# Nanobody mutants against a bacterial acylphosphatase

Target, bacterial acylphosphatase: MVSMGAEDARAAWRITGKVQGVGFRYFVARHAQILGVRGWARNLADGSVEVQARGTSAALAALERVLGEGPPHSRVERVAALPPSGSLERASSFTIESEFGWT

Starting nanobody (both chains numbered sequentially): QVQLQESGGGLVQAGGSLRLSCAASGSTSGINFMGWYRQAPGKLRELVAAISRSGLTDYADSVKGRFTISRDNAKNTVYLQMNSLKAEDTAVYYCNAEAYGGDGFERYWGQGTQVTVSS

Backbone model:
Amino acid sequence: MVSMGAEDARAAWRITGKVQGVGFRYFVARHAQILGVRGWARNLADGSVEVQARGTSAALAALERVLGEGPPHSRVERVAALPPSGSLERASSFTIESEFGWT
Amino acid sequence: QVQLQESGGGLVQAGGSLRLSCAASGSTSGINFMGWYRQAPGKLRELVAAISRSGLTDYADSVKGRFTISRDNAKNTVYLQMNSLKAEDTAVYYCNAEAYGGDGFERYWGQGTQVTVSS
């Protein structure tokens, strides 16, 4: 359904800095639930966090600002765009995933 | 540990107003969301309102337009202005804080303050 573009946008980011071990994925998930964003957050082996997201363009812009803020005790150095995953088609909620795809 | 101290509950006539306050103390540096849940007799505890450190708010549908959450980050204090109160708002109101750290988060709860709305 191509006609769902503005109301059903997709985005993904890689967040670098002091972003693991600070509750980052839970912080993102909590905000995503309020914003109505589906997708997931996961830790990557290089110490960064990947966020994959689906929602309205306005919600995704708000989520990007949340990623730049980070929780207390984090230090976000960069929020870099990634290609959105095709798996976002199946996202029905916002989940937290391990770097191996489950927790 | 985080300790939450509520104030402002009481008895009020329908259509009236109350303002709840909750101050957080202790290990507060990790707190992001603060808010209010409520529990009426025989019912599950439910969200009333929550507010993030940056001001993003979440309200239960049943209170939208009548309740306003706000916070003072310097005082680690959250406020709930409750207007146009109805009998259905009668419950124990619990302050809540969510602190992020490690590989997760923790929730902290106050002891609750009774709000009773008479007809």

All structures and effects described here came from computational prediction, not measurement, and may not reflect real binding.

## 1. Position 53

The first replacement was R to M at position 53 in the binder's CDR2, where arginine rested against target P72. The mutant's predicted affinity fell below that of the starting design, which remained the working design. Methionine only grazed target E69, so losing the proline contact or the positive charge may have mattered.

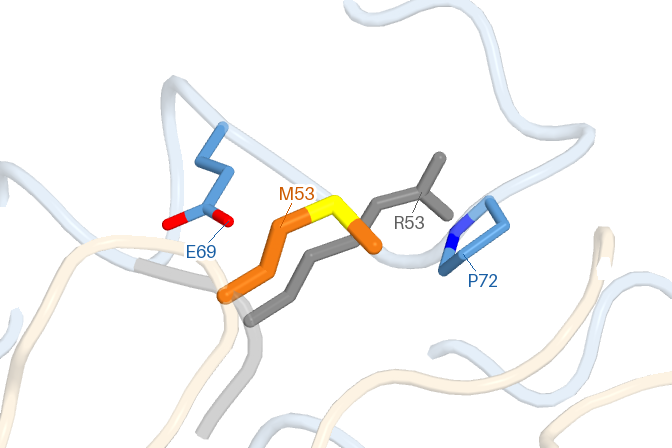
R to M at position 53 beside target E69 and P72, with the old side chain gray, the new one orange and target residues blue. Only one of the repeated predictions is pictured each time, with dashes for its possible hydrogen bonds; the text counts only contacts that most of the models share.

## 2. Position 32

In CDR1, N to Y at position 32 replaced an asparagine that lay against target F27. Modelled binding came out stronger, and the mutant became the working design. Tyrosine reached target F27, H31, E69 and P72 and hydrogen-bonded to E69. A ring with a polar tip probably suited this partly hydrophobic, partly charged patch.

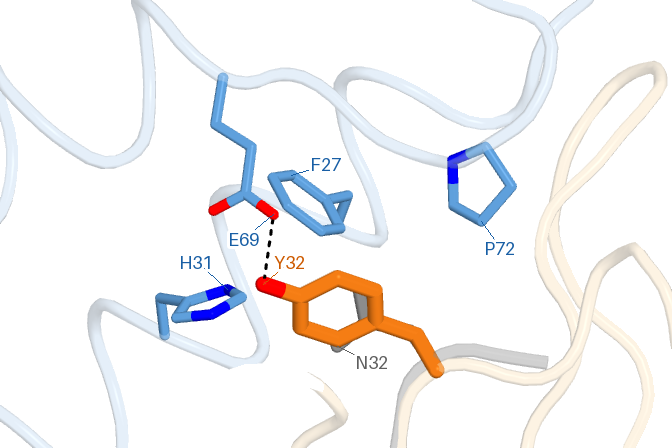
N to Y at position 32, with target F27, H31, E69 and P72.

## 3. Positions 101, 105 and 107

This CDR3 mutant combined G to L at position 101, F to E at position 105 and R to D at position 107. G101 had brushed target G21, V22 and G23, F105 had packed against target Y26, and R107 had no stable contact. The predicted change in binding was a large decrease, and the mutant was dropped. It could not be placed reliably on the target, and no single replacement could be blamed.

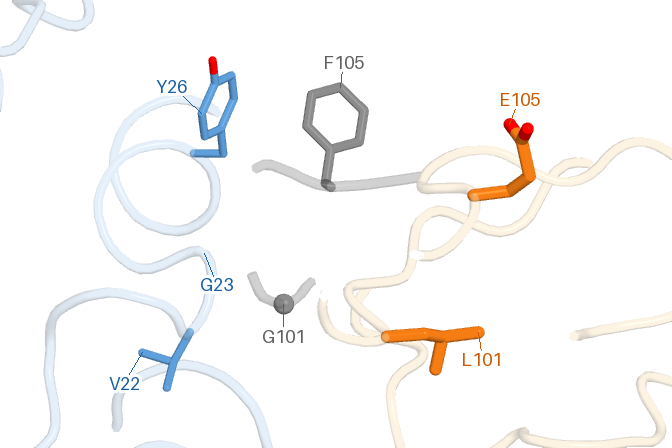
G to L at position 101 and F to E at position 105, laid onto the earlier pose with target V22, G23 and Y26.

## 4. Positions 101 and 105

G to Y at position 101 was paired with F to P at position 105, again changing the residues beside the target's glycine-rich loop and Y26. Predicted affinity rose, and both replacements were kept. Y101 met target H73, while P105 retained the Y26 contact. Binder Y100 also gained target P72, and binder D103 gained target G21. Added ring packing or a stiffer CDR3 could have helped.

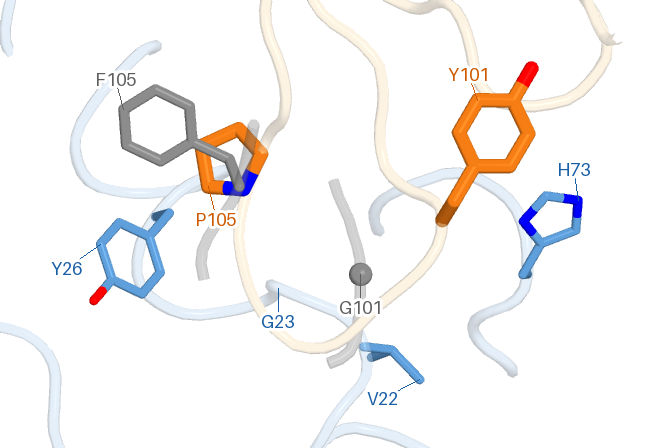
G to Y at position 101 and F to P at position 105, with target V22, G23, Y26 and H73.

## 5. Position 102

G to T at position 102 altered a residue whose backbone hydrogen-bonded to that of target G23. Computed binding came out about equal, so the working design stayed unchanged. Threonine preserved the bond, which plausibly depended little on the side chain.

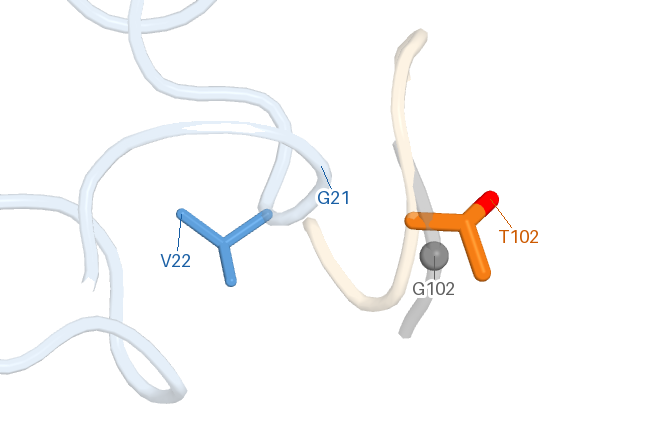
G to T at position 102, with target G21 and V22.

## 6. Positions 32 and 102

Y to W at position 32 came with G to S at position 102. The old residues had hydrogen-bonded to target E69 and G23, respectively. The prediction was a large loss of binding, and neither was kept. S102 held the backbone bond. W32 covered the same patch as tyrosine but bonded to target H31 instead of E69. Since threonine had been tolerated at 102, tryptophan was the likelier cause, though it was not tested alone.

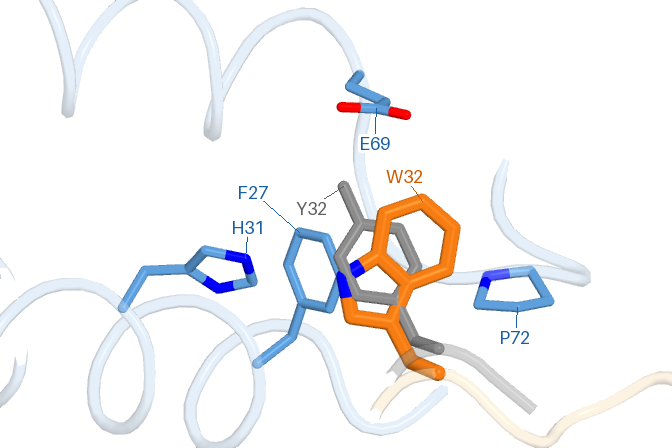
Y to W at position 32, with target F27, H31, E69 and P72.

## 7. Position 101

Y to L at position 101 removed the ring lying against target H73. Expected affinity sank below the working design's, and tyrosine stayed. Leucine merely skimmed target V22, G23 and H73, suggesting that a long, flat side chain met the histidine better.

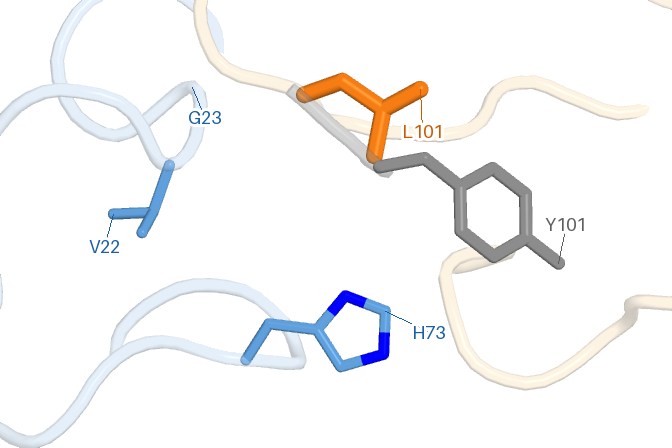
Y to L at position 101 near target V22, G23 and H73, with the old binder laid onto the new pose.

## 8. Position 56

In CDR2, L to G at position 56 removed a side chain touching target I34 and L35. Modelled binding came out far weaker, so leucine was retained. The mutant had no dependable docking position, perhaps because it had lost a hydrophobic anchor on the target helix.

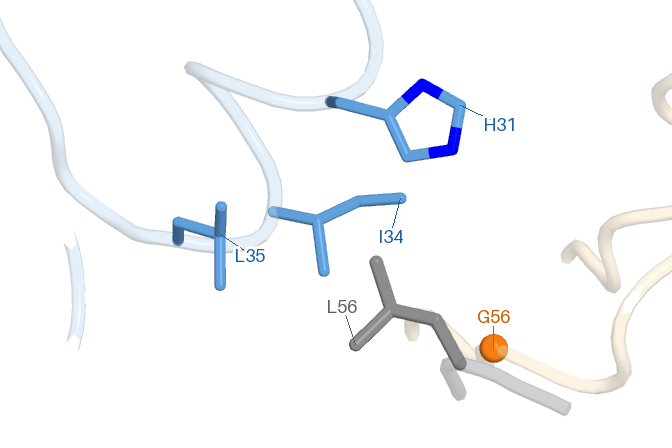
L to G at position 56, with target H31, I34 and L35.

## 9. Position 53

R to S at position 53 shortened a residue that now only brushed target P72. The predicted change was a large decrease in binding, and arginine stayed. Serine made no lasting contact with the target. The loss of so light a contact did not explain the size of the drop.

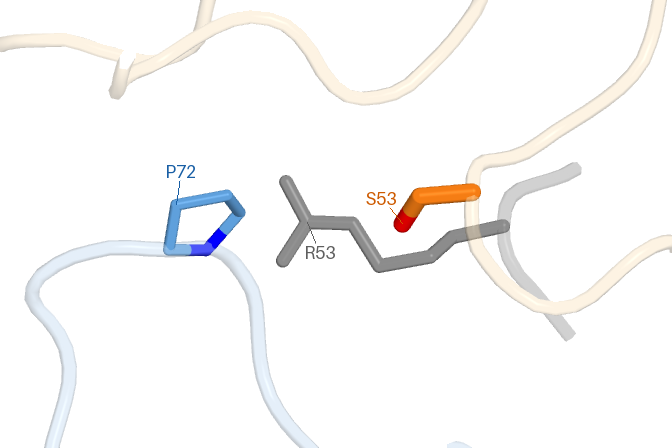
R to S at position 53, with target P72.

## 10. Positions 33 and 56

F to Y at position 33 accompanied L to I at position 56. F33 had packed against target R30, H31 and I34, and L56 against I34 and L35. Predicted affinity fell steeply, and the pair was discarded. No trustworthy pose emerged. An added hydroxyl or a shifted branch may have fitted poorly around I34, but the two were not separated.

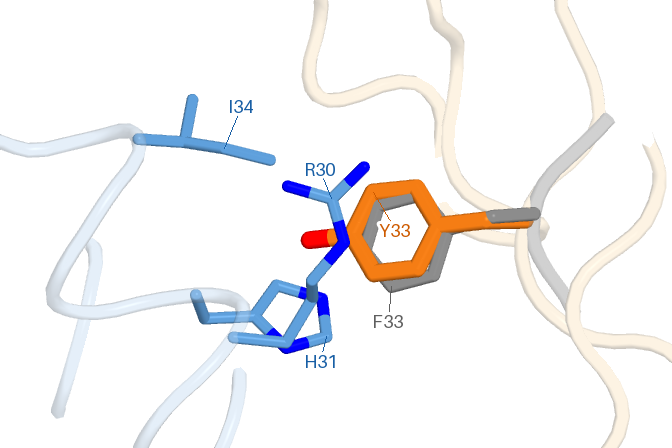
F to Y at position 33, with target R30, H31 and I34.

## 11. Position 32

Y to F at position 32 removed only the hydroxyl from the residue bonded to target E69. Computed binding came out far weaker, and tyrosine was retained. The mutant's placement was uncertain. Together with the tryptophan mutant, this suggested that a ring alone was insufficient without the bond to E69.

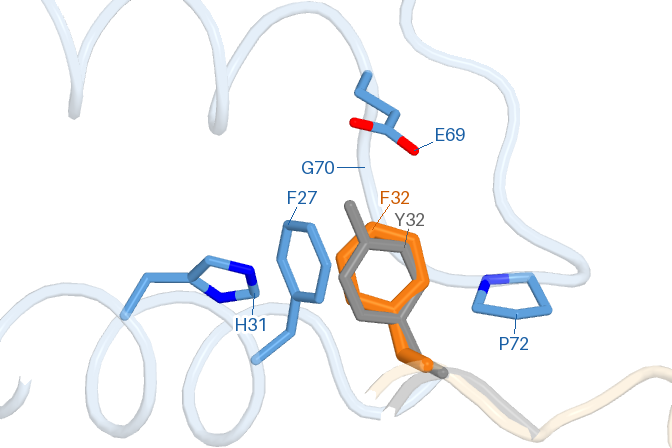
Y to F at position 32, with target F27, H31, E69, G70 and P72.

## 12. Position 104

In CDR3, G to F at position 104 replaced a glycine in faint contact with target G23 and Y26. The predicted change in binding was an increase, making this the working design. Phenylalanine settled against Y26. The gain may have come from that contact or simply from replacing a flexible glycine.

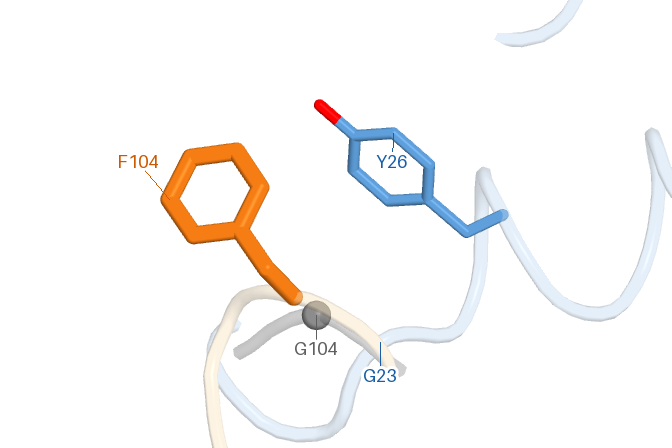
G to F at position 104, with target G23 and Y26.

## 13. Positions 54, 58 and 102

This mutant combined S to R at position 54, D to E at position 58 and G to T at position 102. S54 had grazed target E69, D58 had formed a salt bridge with target R30 and touched I34, and G102 had bonded to target G23. Expected affinity rose, and all three were carried forward. R54 packed against E69 and formed a salt bridge with it, while E58 and T102 kept their predecessors' contacts. The new charge pair was a plausible but unisolated cause.

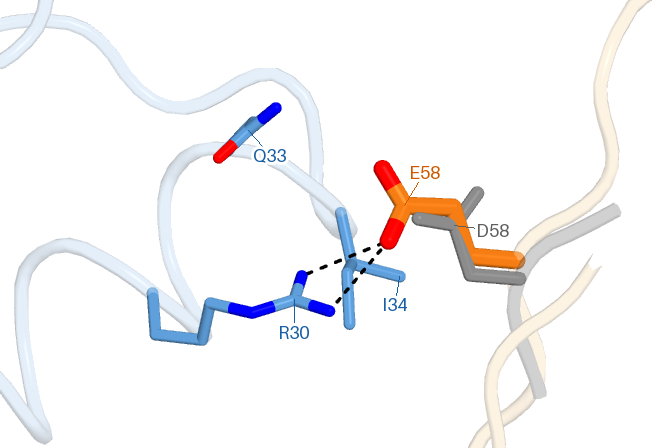
D to E at position 58, with target R30, Q33 and I34.

## 14. Position 56

L to G at position 56 was repeated in the current working design, where leucine touched target I34. Modelled binding came out much weaker, and leucine stayed. Glycine had no stable contact, and binder E58 also lost I34, suggesting that leucine supported the neighbouring packing too.

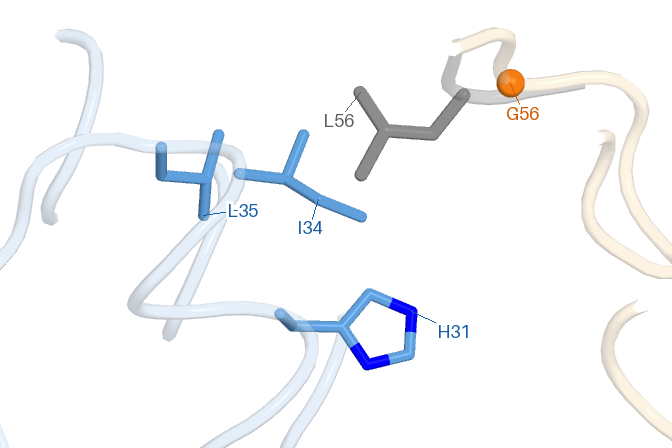
L to G at position 56, with target H31, I34 and L35.

## 15. Position 104

F to D at position 104 exchanged the ring against target Y26 for a small acid. The prediction showed essentially no change in binding, and phenylalanine remained. Aspartate hardly reached Y26, and binder D103 lost a backbone bond to target G21. The earlier gain here therefore probably owed more to replacing glycine than to aromatic packing.

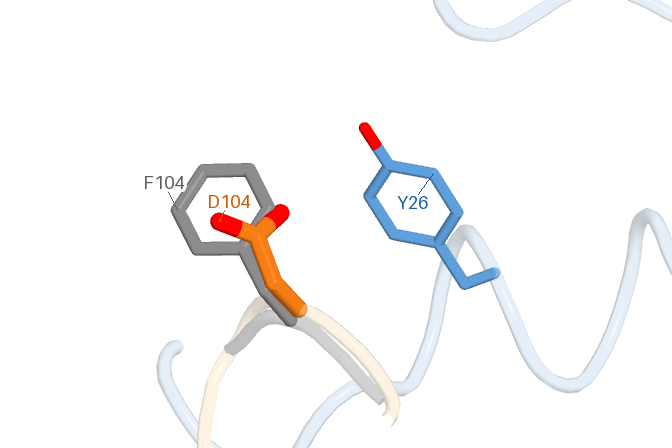
F to D at position 104, with target Y26.

## 16. Positions 54 and 58

R to S at position 54 and E to K at position 58 changed the partners of target E69 and R30, respectively. Predicted affinity dropped, and neither was adopted. Both salt bridges disappeared, although K58 still touched target I34, and binder E98 stopped packing against R30. Poorer charge matching was the likely reason, with each replacement's share unknown.

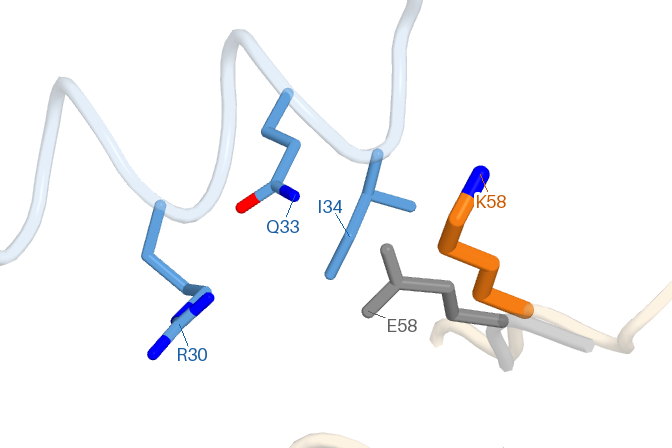
E to K at position 58, with target R30, Q33 and I34.

## 17. Position 100

In CDR3, Y to I at position 100 replaced a ring spanning target G23, Y26, F27 and P71. Computed binding came out weaker, so tyrosine stayed. Isoleucine retained only G23 and F27. Binder Y32 also lost target E69, and Y101 lost target H73. New hydrogen bonds from binder D103 to the target's backbone apparently did not compensate.

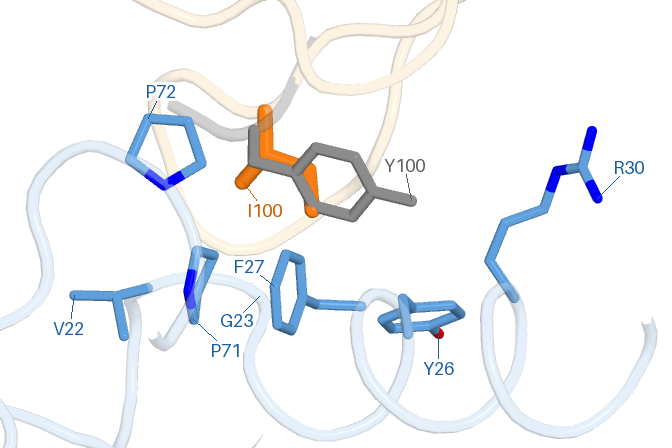
Y to I at position 100, with target V22, G23, Y26, F27, R30, P71 and P72.

## What the predictions favored

The best design was mutant 13, with a confidently modelled interface and far stronger predicted binding than the start: QVQLQESGGGLVQAGGSLRLSCAASGSTSGIYFMGWYRQAPGKLRELVAAISRRGLTEYADSVKGRFTISRDNAKNTVYLQMNSLKAEDTAVYYCNAEAYYTDFPERYWGQGTQVTVSS

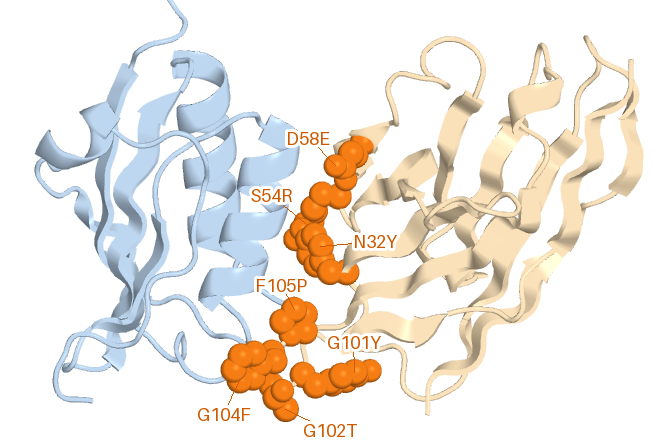
The final complex, with the target pale blue, the binder pale orange and side chains differing from the start as orange spheres.

The predictions favored tyrosines at three binder positions: Y32 against target F27, H31 and P72 with a hydrogen bond to E69, Y100 across target Y26, F27 and P71, and Y101 against target H73. They also favored hydrophobic cover of target I34 by L56 and F33, although F33 was never changed alone.

Around this core, the favored design matched charges, with binder R54 opposite target E69, E58 and E98 opposite target R30, and D103 opposite target R25. Arginine was preferred at 53 for unclear reasons. Position 102 bonded through its backbone and accepted glycine or threonine. Position 104 accepted phenylalanine or aspartate, and proline at 105 preserved contact with target Y26.

The changes to avoid, on these predictions, were removing the Y32 hydroxyl, substituting aliphatic residues at 100 or 101, stripping position 56 to glycine, replacing R53 with methionine or serine, and breaking both salt bridges at 54 and 58.